Q: A methionine sits midway along a strand of the target, a RepB family protein from Erysipelotrichaceae. What is paired with that strand?

A: The first strand of a 79-residue minibinder. Nothing here has been made or assayed, so all structures and binding effects are predictions.

Q: The target sequence is: MPRPKKDGKMLNIKIQSDIYNTLEKYCDDKGQTKTIAIERILKEKFEKEGYLEKTTDIYSLSIYKE

The starting binder is: SGPTYDINIAILQEGDKLLKILLTFPPAKSEEQEAEYEKLEAKLSDAVKNGTIEEAKAVAKEIKDAVGAELEIEEIPLN

Backbone model:
């Protein structure tokens, strides 16, 4: 039974080790995954600069992490 | 200059589910390993664009096991 195929997107970036290590420390201090931290940092920046609406919905974080 | 980390962020929607993957390659030790990373990235990209959520997860876990990549997976229901 075929499943409808939706859209998949992938972003590849290379990041300097000092910035990556800072991200790791930030995530450790906040008790967050890197996925959540990156999304939150981008969202906050976009809201501050007017690219996103500040009334953004409360976003439930995934309870699964590997 | 200095070593870099390759971060791959993937989003795949399939039916009423959204998959988020963050997969990070450690710094490559050689040009040969860098080429290996590119092949693995292409395999993951193909699974994300053309495969199912289960296929994309399987490829991501294969990469983690093969080269010690760090892997975060989130599945989110769309309601």
């Amino acid at each position: 039974m075929p499943r409808p195929k939706k859209d998949g997107k992938m972003l590849n970036i290379k990041i300097q080790s000092d910035i990556y290590n800072t991200l790791e420390k930030y995530c450790d201090d906040k008790g967050q995954t890197k996925t959540i931290a990156i999304e939150r940092i981008l969202k906050e920046k976009f809201e501050k600069e007017g690219y996103l609406e500040k009334t953004t919905d409360i976003y439930s974080l995934s309870i699964y992490k590997e | 200059s200095g070593p870099t980390y390759d971060i791959n962020i993937a989003i795949l929607q399939e039916g009423d589910k959204l998959l988020k993957i963050l997969l990070t390659f450690p710094p490559a030790k050689s040009e040969e390993q860098e080429a290996e990373y590119e092949k693995l990235e292409a395999k993951l990209s193909d699974a994300v664009k053309n495969g199912t959520i289960e296929e994309a997860k399987a490829v991501a876990k294969e990469i983690k096991d093969a080269v010690g990549a760090e892997l975060e997976i989130e599945e989110i229901p769309l309601n």

The first round mutates the binder with D6E. On its first strand, D6 forms a salt bridge with target K14. Is the variant predicted to out-bind the start?

A: Yes, and it becomes the parent sequence, the best so far, on which further mutations are made. E6 trades the salt bridge for a hydrogen bond to target N12 and lies against both N12 and K14. Its extra carbon probably provides the reach.

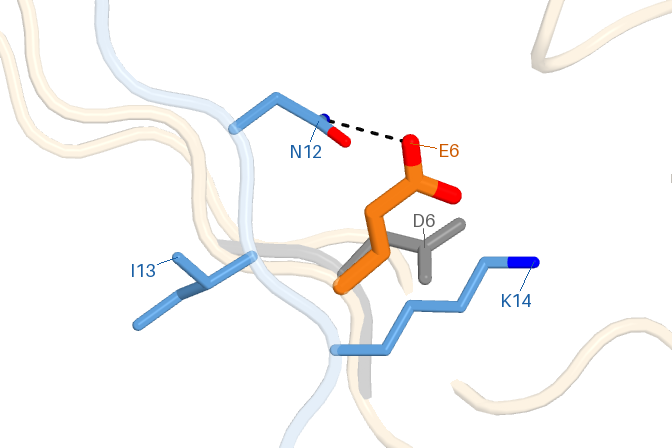
D6E beside target N12, I13 and K14, with the old side chain gray, the new one orange and the target blue. These views use one predicted model apiece and draw its polar contacts as dashes; a bond that most other predictions lack is treated as absent in the text.

Q: Next is E70R, on the third strand. E70 hydrogen-bonds to target Y20 and pairs with K34, but sits near the like-charged E24. Is the predicted effect on affinity positive, negative or null?

A: Strongly negative. R70 gains a salt bridge to target E24 but gives up both original bonds, which apparently matter more.

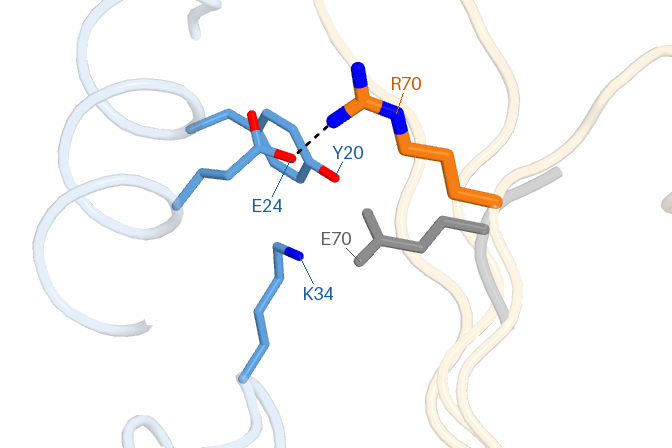
E70R with target Y20, E24 and K34.

Q: E6R comes with L44V. E6 contacts target N12 and K14, while L44, on the binder's helix, rests on target M10. Do they weaken predicted binding?

A: Yes. V44 still touches M10, but R6 loses the bond to N12 and puts a positive charge beside K14. Repulsion is plausible, though the two mutations cannot be separated.

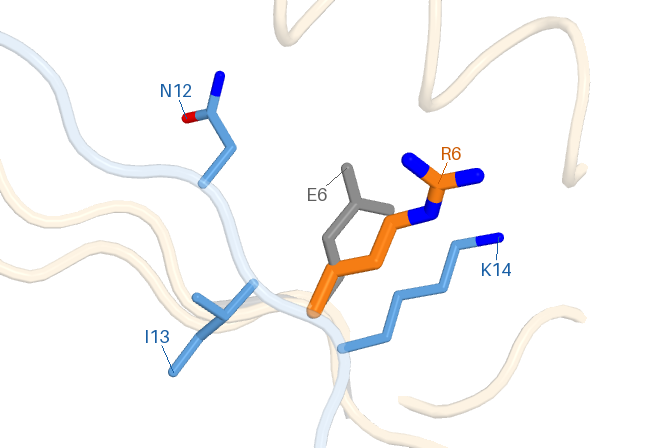
E6R with target N12, I13 and K14.

Q: What about P3R? P3, in a loop, bonds to target S17 through its backbone. Can the variant beat the parent sequence in the model?

A: No, it ties. R3 makes the same backbone bonds, so the side chain seems to matter little.

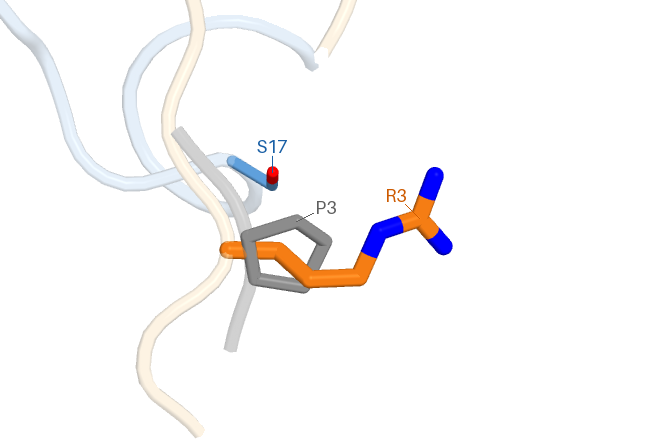
P3R with target S17.

Q: Then E72M. E72, on the third strand, lies against target T33 and K34, hydrogen-bonding to the backbone of K34 and T35 and to the T35 side chain. Which way does computed affinity move?

A: Sharply down. M72 keeps only the contact with T33. A carboxylate is well suited to accepting hydrogen bonds at the start of a helix, and methionine probably cannot fill that role.

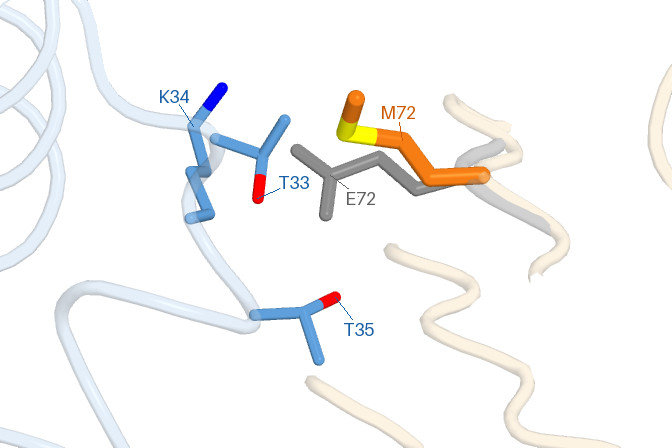
E72M with target T33, K34 and T35.

Q: I7M arrives with T24I. I7 pairs its backbone with target I13 and touches I15 and Y20; T24, on the second strand, also touches Y20. Is binding predicted to weaken?

A: No, it strengthens, and both mutations enter the parent sequence. M7 keeps the pairing and nestles among target I13, I15 and I38, while I24 stays against Y20. A flexible methionine and a greasier neighbor may fit this hydrophobic patch better, but neither can be credited alone.

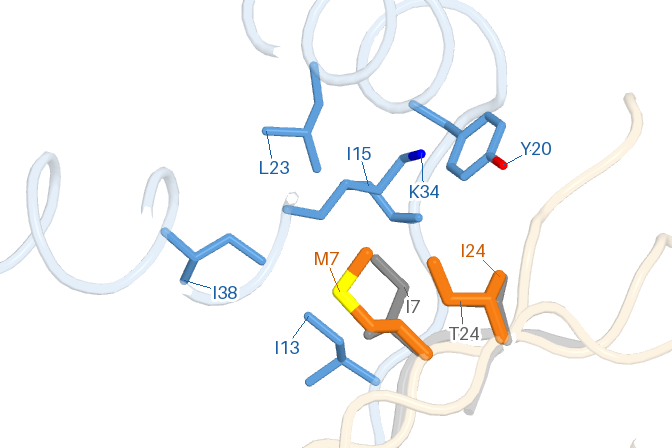
I7M and T24I with target I13, I15, Y20, L23, K34 and I38.

Q: In V48Q, the helix valine being replaced sits against target G8, K9 and M10. Can this variant come out ahead in the prediction?

A: No, it falls far short. The model cannot place the binder reliably, so the new contacts are unknown. A longer, polar side chain may not suit such a close approach to the target strand.

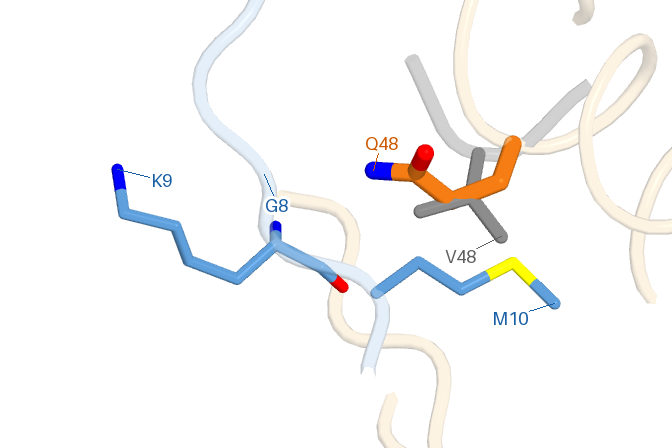
V48Q with target G8, K9 and M10.

Q: Now L44K with I76Y. L44 rests on target M10, and I76, on the third strand, has no consistent target contact. Is the modelled effect positive, negative or null?

A: Negative, by a wide margin. K44 only grazes M10, and Y76 just brushes target S62 and I63. Binder N8 and A10 lose M10 too. Disrupted packing around that methionine is a likely cause, though the tyrosine may contribute.

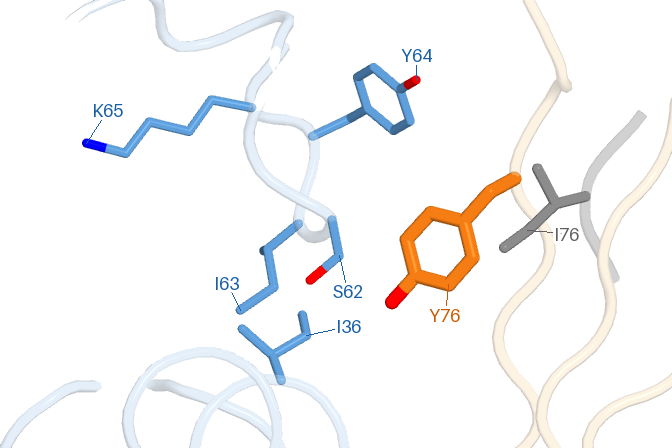
I76Y with target I36, S62, I63, Y64 and K65.

Q: E41T changes another helix residue that leans on target M10. Does it weaken computed binding?

A: No, it strengthens it, and T41 joins the parent sequence. The threonine makes only glancing contact with target M10 and N12, so the contacts do not explain the gain.

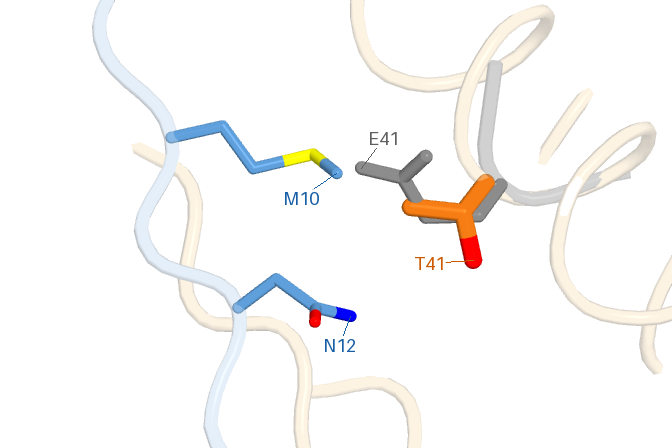
E41T with target M10 and N12.

Q: How about T4I? T4, on the first strand, touches target I15 and Q16. Is the variant expected to out-bind the parent sequence?

A: No, they are level, and T4 stays. I4 touches target K14 and Q16 instead, apparently exchanging one contact for another of similar worth.

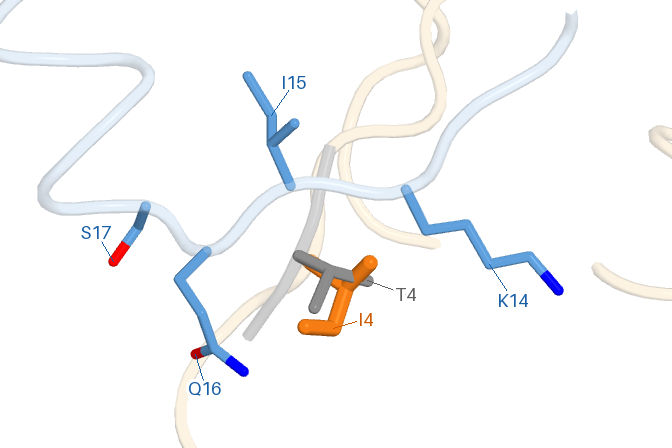
T4I with target K14, I15, Q16 and S17.

Q: A10V enlarges a first-strand alanine that touches target M10. What is the predicted effect on affinity?

A: Essentially null, so A10 stays. V10 also touches M10, while binder V48 loses target K9. The extra bulk seems tolerated without being useful.

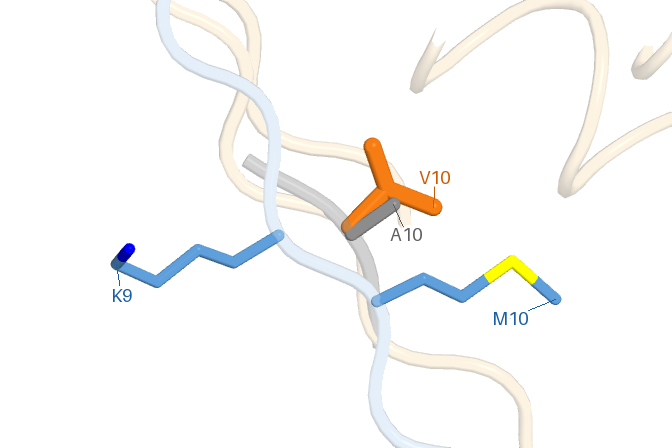
A10V with target K9 and M10.

Q: Y5F is combined with L22H. Y5 pairs its backbone with target I15 and lies against S17 and Y20; L22, on the second strand, lies against target K34. Does modelled binding suffer?

A: Yes, severely. F5 keeps the same contacts, and H22 even adds hydrogen bonds to target T35, though binder E70 no longer packs against K34. Enclosing a polar histidine may cost more than its bonds repay, but the lost tyrosine hydroxyl cannot be ruled out.

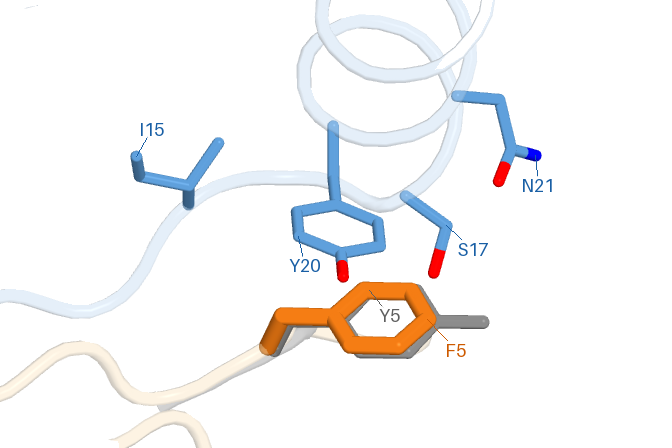
Y5F with target I15, S17, Y20 and N21.

Q: E72I replaces the glutamate that touches target T33 and hydrogen-bonds to K34 and T35. Can it outdo the parent sequence in predicted binding?

A: No, it falls well behind. I72 hardly reaches any of the three. Like methionine, it loses the hydrogen bonds, which suggests that hydrophobic bulk is no substitute here.

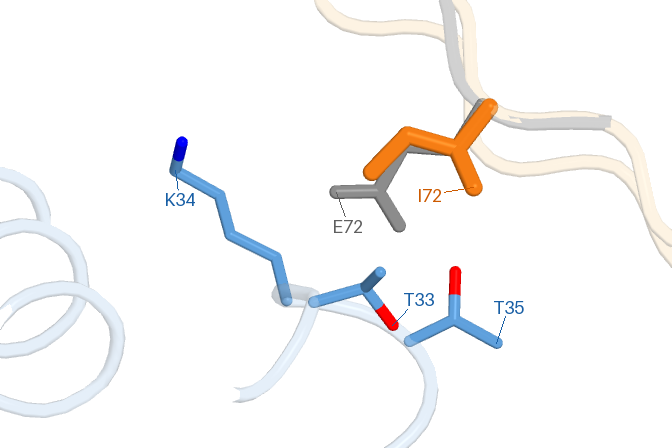
E72I with target T33, K34 and T35.

Q: K49E reverses the charge of a helix residue that only skims target G8. Is the computed effect positive, negative or null?

A: Null, and K49 stays. E49 gains a backbone hydrogen bond involving target K6, while binder G51 loses one. The two may simply cancel.

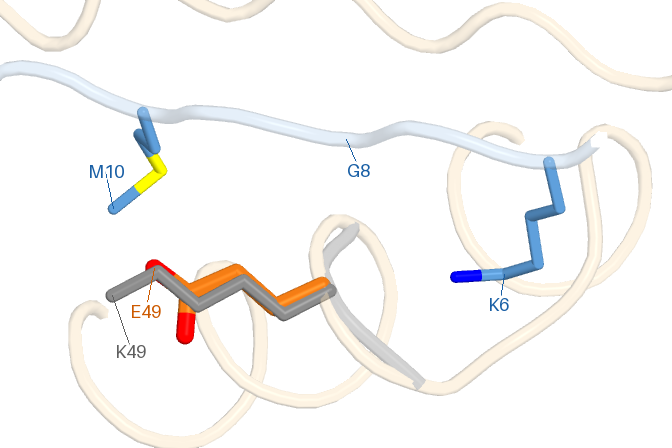
K49E with target K6, G8 and M10.

Q: Consider Q13H. Q13, on the first strand, pairs its backbone with target D7. Is binding expected to weaken?

A: No, it looks unaffected, and Q13 stays. H13 keeps the pairing, which does not involve the side chain.

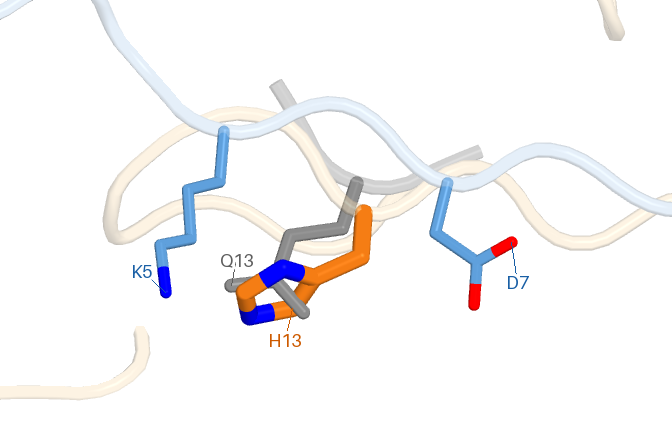
Q13H with target K5 and D7.

Q: I9G removes a first-strand side chain. I9 both pairs its backbone with target L11 and packs against it. Can the variant bind better in the model?

A: No, it falls short. G9 keeps the backbone bond but loses the packing, and binder M7 loses its side-chain contact with target I13. Glycine probably leaves a gap and makes the strand floppier.

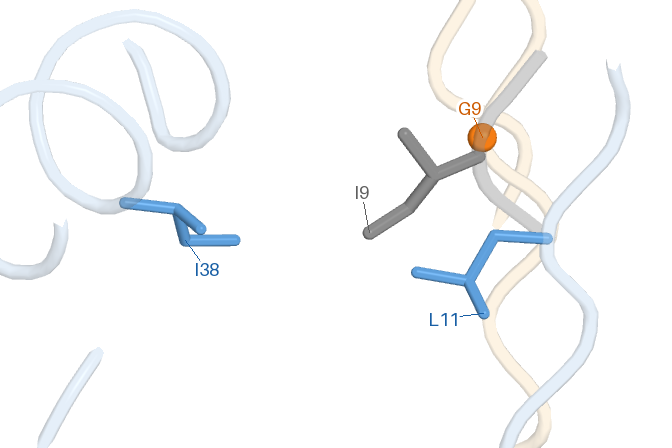
I9G with target L11 and I38.

Q: Q13E puts a negative charge on the residue paired with target D7. What happens to predicted affinity?

A: It holds steady, and the mutation is not kept. E13 makes the same backbone bond, again suggesting that this contact rests on the main chain.

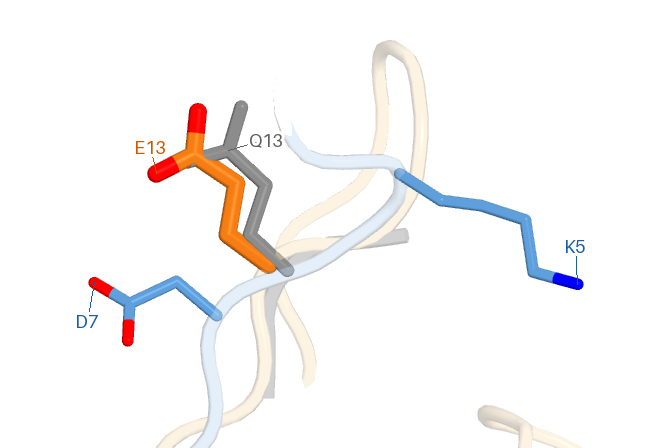
Q13E with target K5 and D7.

Q: V48E comes with N50K, both on the helix. V48 sits against target G8, K9 and M10, and N50 has a backbone hydrogen bond involving target K6. Do they weaken predicted binding?

A: Yes, greatly. E48 keeps M10 and gains a backbone bond with K6, but loses G8 and K9, while K50 scarcely meets K6. Together with V48Q, this suggests that position 48 needs a compact nonpolar residue, although N50K may share the blame.

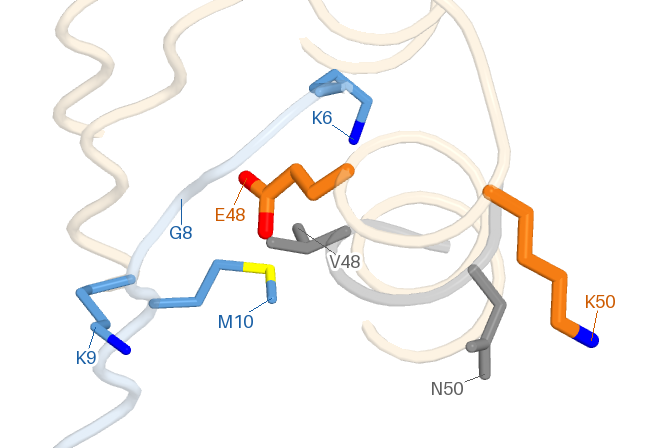
V48E and N50K with target K6, G8, K9 and M10.

Q: Which design is best overall?

A: The one carrying D6E, I7M, T24I and E41T. It is predicted to bind far better than the start, with a confidently modelled interface.

Its sequence is: SGPTYEMNIAILQEGDKLLKILLIFPPAKSEEQEAEYEKLTAKLSDAVKNGTIEEAKAVAKEIKDAVGAELEIEEIPLN

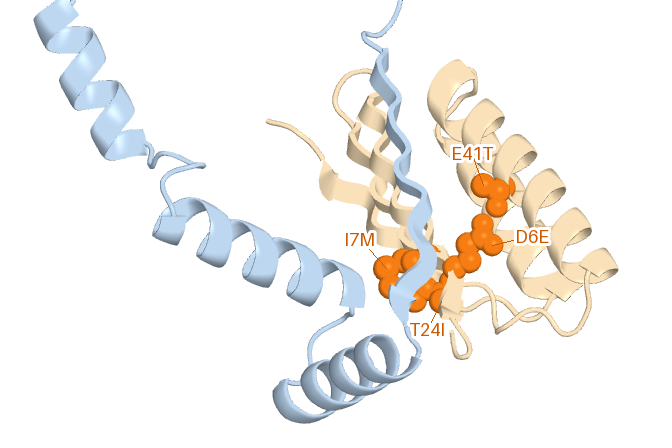
The final complex, with the target pale blue, the binder pale orange and side chains that differ from the start as orange spheres.

Q: What does this target want from a binder?

A: The predictions favor a strand whose backbone pairs with the target's through binder positions 5, 7, 9, 11 and 13. Along it, they favor glutamate at 6 to reach target N12 and K14, and hydrophobic side chains at 7 and 9, with methionine at 7 accompanied by isoleucine at 24 against target Y20. They favor nonpolar L44 and V48 around target M10, threonine over glutamate at 41, and glutamates at 70 and 72 to bond with target Y20, K34 and T35. Positions 3, 4, 10, 13 and 49 tolerate the changes tried.

The predictions argue against arginine at 70, hydrophobic residues at 72, glycine at 9 and long polar side chains at 48. R6, K44 and H22 are also suspect, though each appears only alongside another mutation.